Editing a nanobody against a putative Se/S carrier protein

The target is a putative Se/S carrier protein-like domain-containing protein from Halanaerobiales: MEEKQKYNLIIFNSTHQALAAEDLLLAANCKFNLVPILPEISADCGLAIRFQIEQTEILNLLKQAKIEMAGYYKVVKSGINKNITQLEI

The starting nanobody, numbered sequentially along its chain: QVQLQESGGGLVQAGGSLRLSCAASGTFLIIGSFGWYRQAPGKEREFVAAITRGGYTGYADSVKGRFTISRDNAKNTVYLQMNSLKPEDTAVYYCAVNVVDPGGGRRKQYWGQGTQVTVSS

Computed backbone of the complex, before any changes:
């Protein structure tokens, strides 16, 4: 039986900004992972913040810190199918 | 290996201000970020504010607009300016520091012993 996975991704304009986001979120004890950007979103190599849908404070912290974000996505994975929806920041 | 010393707590009336300081000392290669947390009696410790090495800041919704975090990298010290204090801000305030290992792979967090802030009505 396939299990459904839901998570958010935030991508950044630069590695510097991704690492600044990681540093802030660690200092705030948020639950997240630093992961490569999905190829479906961008062919370029880069870093993203992956977090559970329930971690709503993450977006708010990055916004108030004025860390530039290049995109915000919801990913729903069910077996081999992956649905990626771009969300408004 | 890293020691944190908080200061600046005390008793203040509602509407008043306090400035907390936390100095980090010890043998370490790279100090990354600082955070402030608080714990009121009978409650879980909660996040208050954080500041990165590069100066990015974040705040809990309950203190945004009233509290300001800052740091002095030359002194390895973080500050929390607390304005417009309310009785619900009463808590023990802890600072924490995140230190990056030389290899860049692991981070370690160190905590201070805390300083009491009491806001009377």
């Amino acid at each position: 039986m396939e299990e459904k996975q839901k998570y958010n991704l935030i991508i950044f304009n630069s590695t510097h900004q991704a690492l600044a986001a990681e540093d802030l979120l660690l200092a705030a004890n948020c639950k997240f992972n630093l992961v490569p950007i999905l190829p479906e979103i961008s062919a370029d190599c880069g870093l993203a913040i992956r977090f559970q849908i329930e971690q709503t404070e993450i977006l708010n912290l990055l916004k108030q810190a004025k860390i530039e974000m290049a995109g915000y996505y919801k990913v729903v994975k069910s077996g081999i199918n992956k649905n990626i929806t771009q969300l408004e920041i | 290996q890293v020691q944190l010393q908080e200061s600046g707590g005390g008793l203040v009336q509602a509407g008043g201000s306090l400035r907390l300081s936390c100095a980090a000392s010890g043998t370490f290669l790279i100090i990354g970020s600082f955070g402030w947390y608080r714990q009121a009696p009978g409650k879980e410790r909660e996040f208050v504010a954080a500041i990165t090495r590069g100066g990015y800041t974040g705040y809990a919704d309950s203190v945004k607009g009233r509290f300001t975090i800052s740091r002095d990298n030359a002194k390895n010290t973080v500050y929390l300016q607390m304005n417009s204090l309310k009785p619900e801000d009463t808590a023990v305030y802890y600072c924490a520091v995140n230190v990056v290992d030389p290899g860049g792979g692991r981070r370690k967090q160190y905590w201070g012993q805390g300083t009491q802030v009491t806001v009377s009505s």

All structures and outcomes here are computed predictions, not laboratory measurements.

The first candidate is A50L, in the binder's CDR2, where the alanine rests against the target's A27. For A50L, predicted binding is much lower. No reliable bound arrangement emerges, so there are no new contacts to read. Leucine probably needs more room than the target's helix leaves here. The starting design remains the parent.

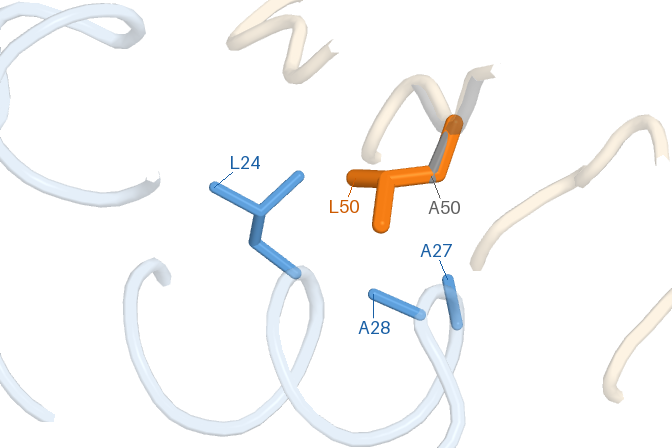
A50L laid onto the parent's pose near the target's L24, A27 and A28, with the old side chain gray, the new one orange and target residues blue. The close-ups each come from a single predicted structure, whose polar contacts are dashed; the text goes by what most predictions agree on, which may be fewer bonds.

Next comes T52L/T57L, both in CDR2. T52 lies against the target's D23 and L24, while T57 only grazes its L24, Q64 and A65. In a word, the predicted effect is neutral. L52 keeps the threonine's partners and L57 stays at the margin, so the added hydrophobic bulk seems to find little more to cover.

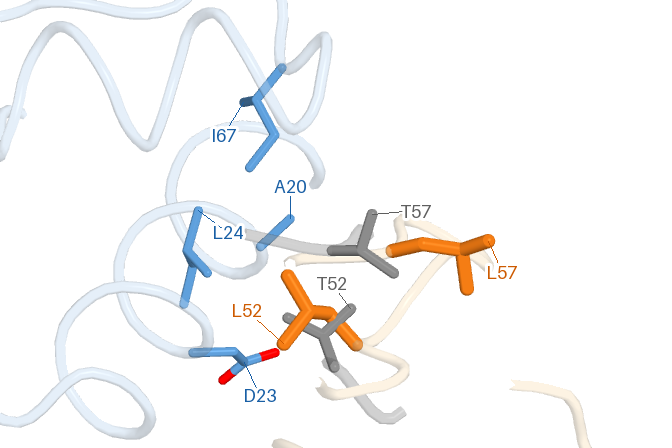
T52L/T57L with the target's A20, D23, L24 and I67.

T57A shortens that same lightly touching threonine. Put simply, the binder is expected to hold the target about as before. Alanine skims the same residues, which suggests that the threonine contributes little. The parent is unchanged.

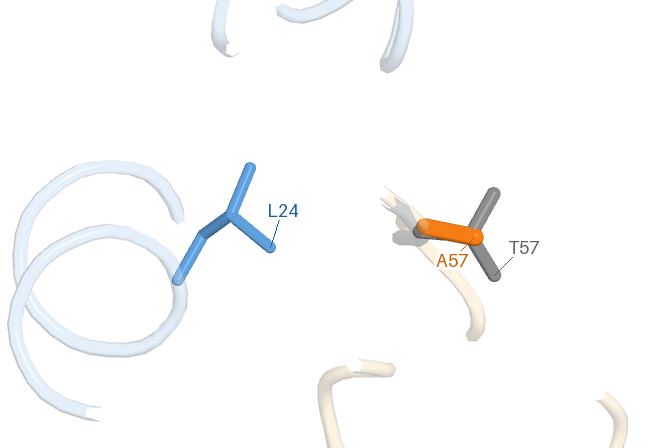
T57A beside the target's L24.

S33G removes a CDR1 hydroxyl that hydrogen-bonds to the target's D23. With S33G, the binder is predicted to bind more tightly, and this candidate becomes the parent. The glycine hardly reaches the target's A27, but contacts appear elsewhere: the binder's A50 meets the target's A28, its K64 meets the target's Q64, and its Q109 hydrogen-bonds to the target's N29. The gain may come from a subtle reseating of the binder.

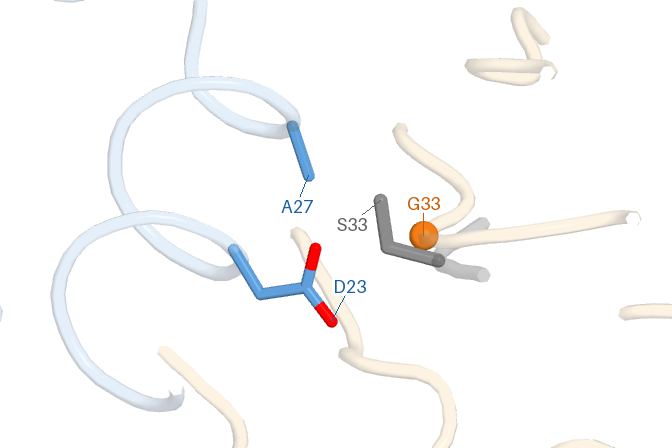
S33G with the target's D23 and A27.

Q109M, in CDR3, replaces the glutamine that bonds to the target's N29. For the binder carrying Q109M, the computed association is strongly disfavored relative to the parent. Methionine still leans on N29 but has no amide to pair with it. A polar partner may suit this spot better, though the contacts do not explain so large a drop.

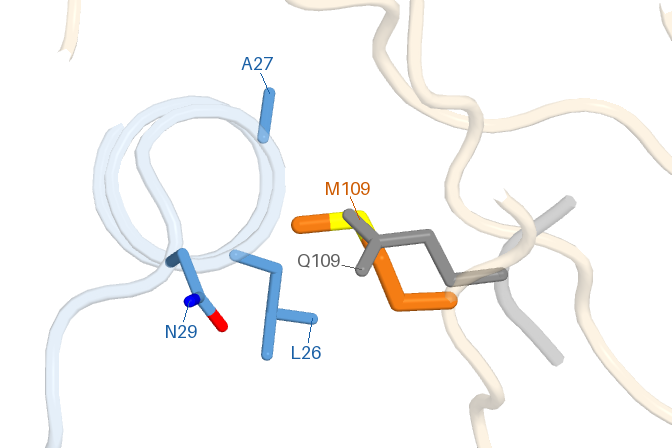
Q109M with the target's L26, A27 and N29.

G58A adds a methyl group in CDR2, where the glycine is only just within reach of the target's L24, L61 and Q64. As modeled, it leaves binding essentially unaffected. Alanine settles against the target's L24 and L61, while the hydrogen bond from the binder's Q109 disappears. The two changes may offset each other, and that bond is evidently not indispensable.

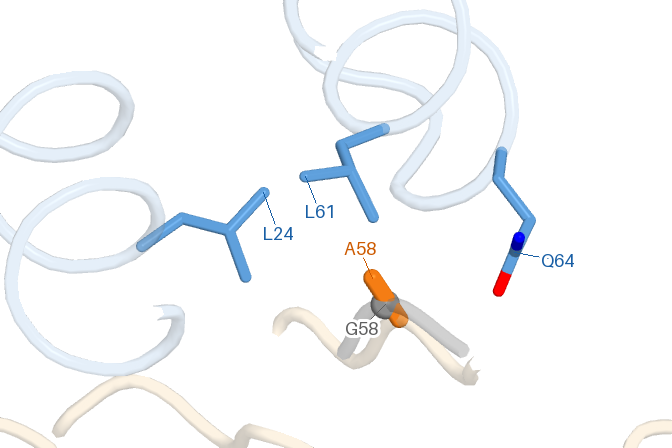
G58A with the target's L24, L61 and Q64.

Y56M replaces a CDR2 tyrosine that covers the target's A20, A65 and I67. Predicted binding for this candidate is lower. Methionine keeps A20 and I67 but loses A65. A broad ring probably spans this nonpolar patch better than a narrow, flexible chain.

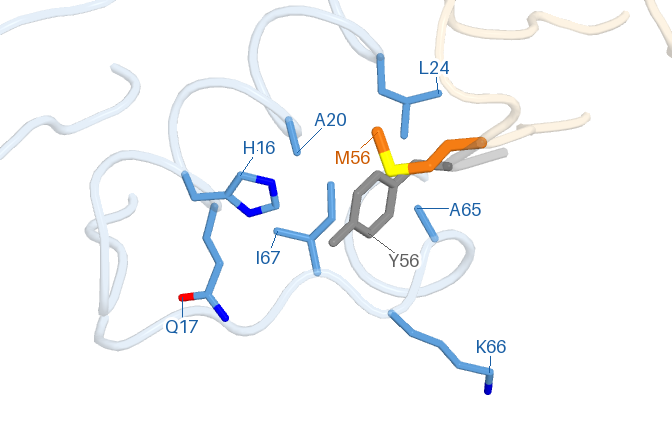
Y56M among the target's H16, Q17, A20, L24, A65, K66 and I67.

N98Y places a ring in CDR3, where the asparagine brushes the target's L26 and A27. The prediction, in a word, is worse. Tyrosine presses against L26, but the binder's Q109 loses its bond to the target's N29. The ring may disturb its neighbors by more than its own packing repays.

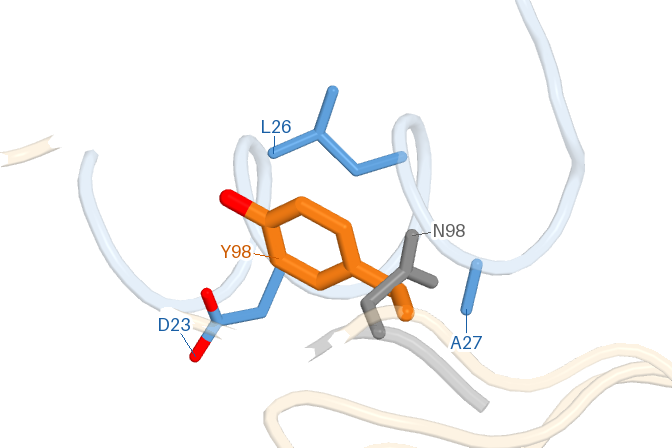
N98Y with the target's D23, L26 and A27.

G58W/Q109L changes both the glycine near the target's L24, L61 and Q64 and the glutamine bonded to its N29. Put simply, this binder is expected to stick far less tightly. The prediction settles on no trustworthy complex. Tryptophan may be too large, and leucine cannot hydrogen-bond through its side chain, but the two effects cannot be separated.

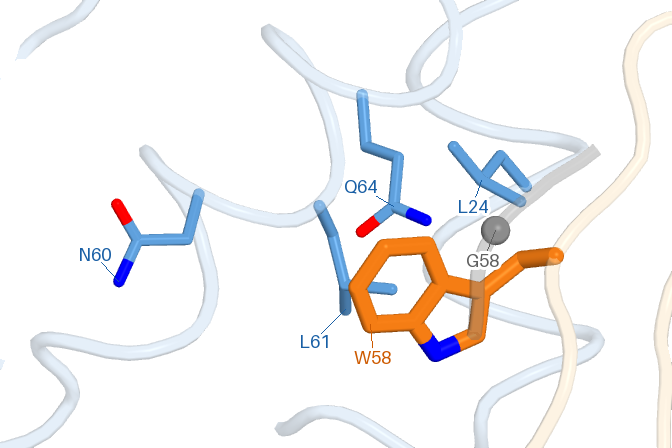
G58W with the target's L24, N60, L61 and Q64.

Q109Y exchanges the glutamine that bonds to the target's N29 for an aromatic residue. With Q109Y, the modeled binder holds the target less tightly. Tyrosine lies against the target's L26 and N29 and hydrogen-bonds to the L26 backbone, yet the binder's R107 loses its salt bridge to the target's E22. The new contacts seem a poor trade for that charge pair.

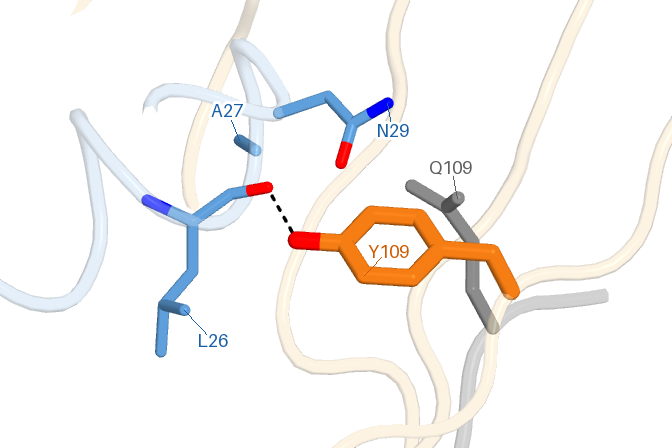
Q109Y with the target's L26, A27 and N29.

Q109I puts a branched hydrocarbon in place of the same N29-bonded glutamine. The predicted association is disfavored relative to the parent. Isoleucine touches the target's N29 and the binder's Y37 gains a hydrogen bond to the backbone of the target's A28, but R107 again parts from the target's E22. Taken together, the edits at 109 suggest that glutamine both suits N29 and helps CDR3 sit well.

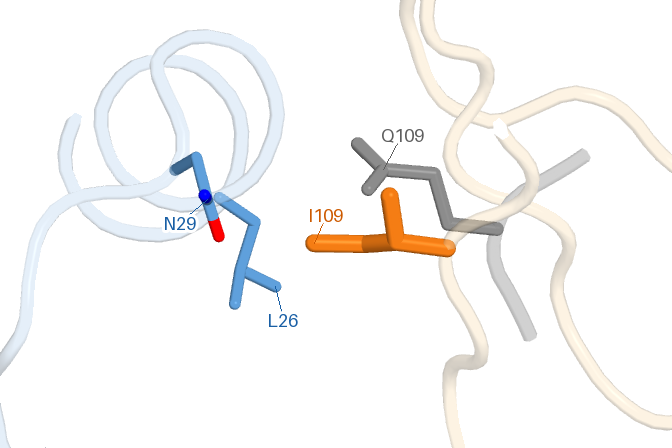
Q109I with the target's L26 and N29.

F34W enlarges a CDR1 residue that has only a glancing contact with the target's A27. In the model, it impairs binding. Tryptophan is just as distant from the target, so the contacts offer no explanation. The larger ring might disturb the binder's own packing.

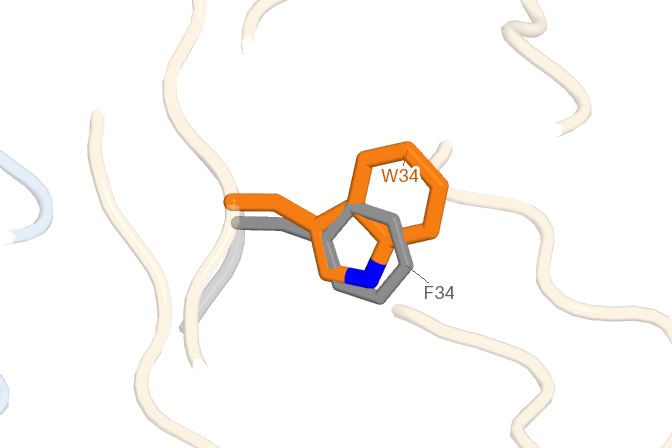
F34W, with no target residue close enough to be drawn.

G33Y/T57A changes the glycine that grazes the target's A27 and the threonine at the edge of its L24, Q64 and A65. For this pair, predicted binding is higher, and both edits pass into the new parent. Y33 lies across the target's D23, L26 and A27, while A57 remains peripheral. Nearby contacts shift: the binder's F47, for example, trades the target's L61 for A27, and its Y56 reaches the target's K66. Since T57A alone was neutral in an earlier parent, tyrosine is the likelier source of the gain. Note that the benefit of S33G did not mean this position had to be small.

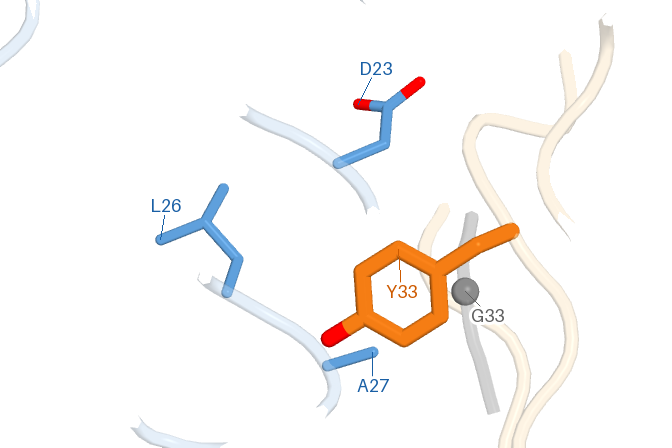
G33Y with the target's D23, L26 and A27.

G32S adds a hydroxyl in CDR1, where the glycine barely reaches the target's D23. The one-word summary of the prediction is neutral. Serine makes the same faint contact and is probably too short to engage the carboxylate. The parent stays.

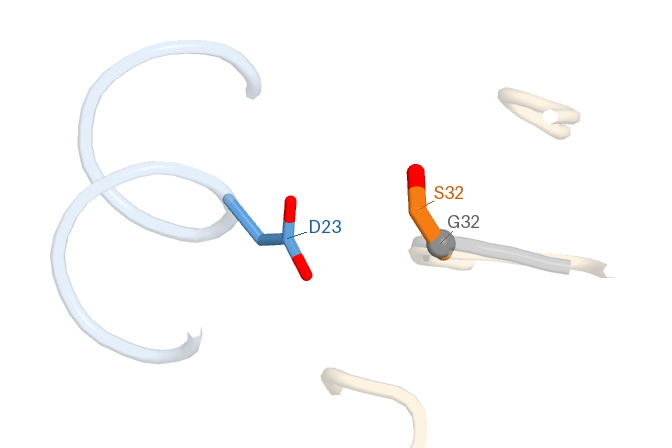
G32S beside the target's D23.

G32K gives that glycine's position, just short of the target's D23, a long, positively charged side chain. Put simply, the binder is predicted to stick more tightly, and G32K is carried forward. Lysine lies along D23 and forms a salt bridge with it, while the binder's T52 loses its packing there and R53 a salt bridge. Compared with serine, lysine has both reach and complementary charge, which likely explains the difference.

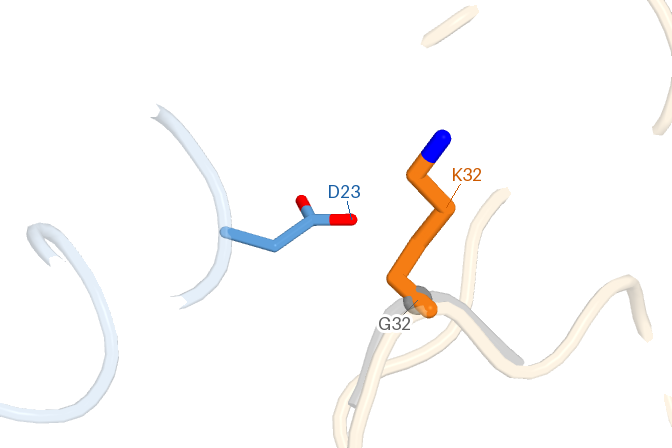
G32K beside the target's D23.

Y33D/Y59W replaces two tyrosines. Y33 rests on the target's D23 and A27, and Y59, in CDR2, touches its Q64 and bonds to it through the backbone. With these edits, the binder is expected to bind far less tightly. W59 preserves the Q64 contacts, but D33 keeps only A27, and the binder's K32 no longer lies along D23. Repulsion between D33 and the target's D23 is plausible, although neither edit is tested alone.

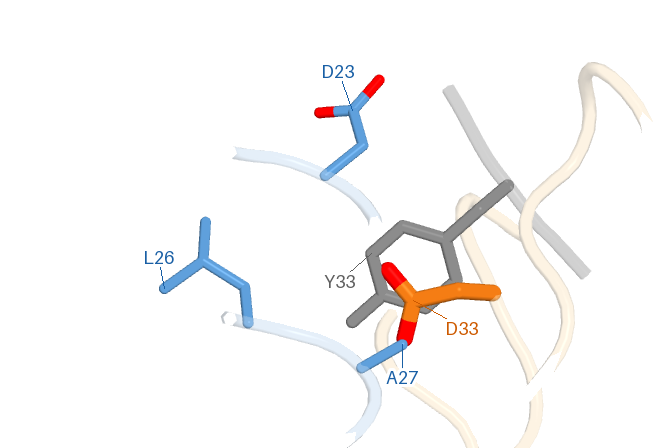
Y33D with the target's D23, L26 and A27.

K32F/T52D changes the lysine paired with the target's D23 and the threonine against its L24. The computed association is heavily disfavored relative to the parent. No dependable binding pose is found. The pair removes a positive charge and adds a negative one near an acidic surface, and either edit or both could be responsible.

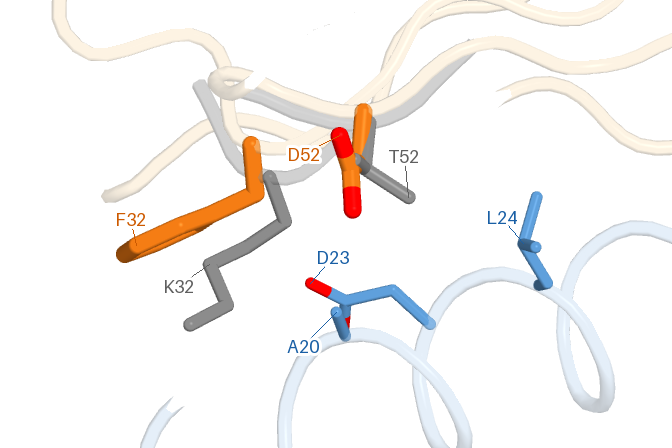
K32F/T52D laid onto the parent's pose near the target's A20, D23 and L24.

G58I returns to the glycine loosely facing the target's L24, L61 and Q64. As modeled, it leaves binding about the same, so the parent is retained. Isoleucine nestles against the target's L24, L61 and A65. As with alanine, there seems to be room, but added contact does not automatically improve the prediction.

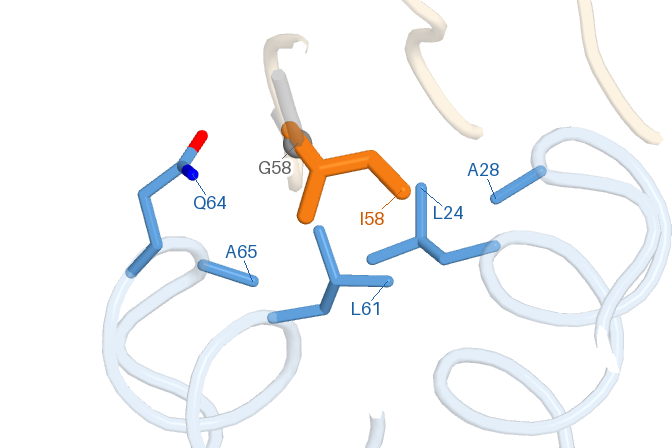
G58I with the target's L24, A28, L61, Q64 and A65.

R107M replaces the CDR3 arginine that forms salt bridges with the target's E22 and D23 and lies against its L26. For R107M, predicted binding is lower. Methionine makes no lasting contact with the target, suggesting that the charge is what holds this side chain in place.

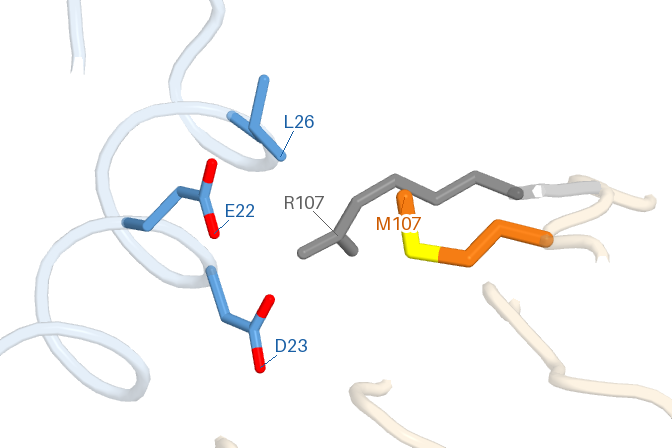
R107M with the target's E22, D23 and L26.

The best design overall carries G32K/S33Y/T57A. It is predicted to bind far better than the start, with a confidently modeled interface, and its sequence is: QVQLQESGGGLVQAGGSLRLSCAASGTFLIIKYFGWYRQAPGKEREFVAAITRGGYAGYADSVKGRFTISRDNAKNTVYLQMNSLKPEDTAVYYCAVNVVDPGGGRRKQYWGQGTQVTVSS

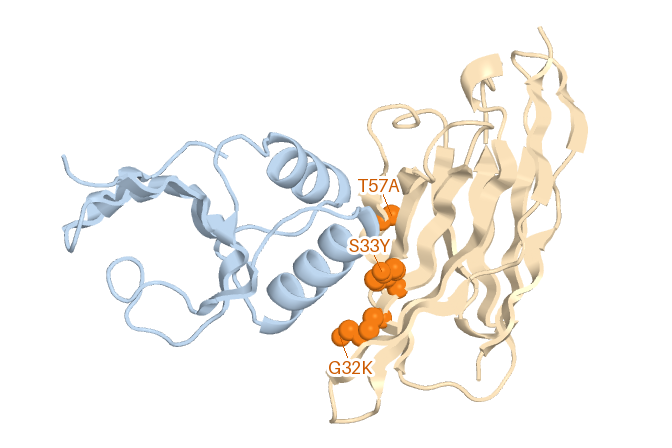
The final complex, with the target pale blue, the binder pale orange and the side chains that differ from the start as orange spheres.

The predictions favor a binder that meets the target's acidic E22 and D23 with long, positive side chains, K32 and R107, and covers the neighboring surface with rings. The binder's Y33 lies over the target's D23 and A27, F47 over A27 and A28, and Y56 over A20, K66 and I67. Supporting these, the binder's Y37 bonds to the backbone of the target's A27, T52 touches the target's L24, and Y59 and K64 meet the target's Q64.

They also favor keeping the binder's A50 small and retaining F34, N98 and Q109, even though these make no firm contact in the final model. Binder positions 57 and 58 tolerate modest nonpolar side chains without predicted gain. The changes to avoid are bulk at 34, 50 and 98, hydrophobic or aromatic replacements at 109, loss of the ring at 56 or the charge at 107, and, on the less certain evidence of paired edits, acidic residues near the target's D23.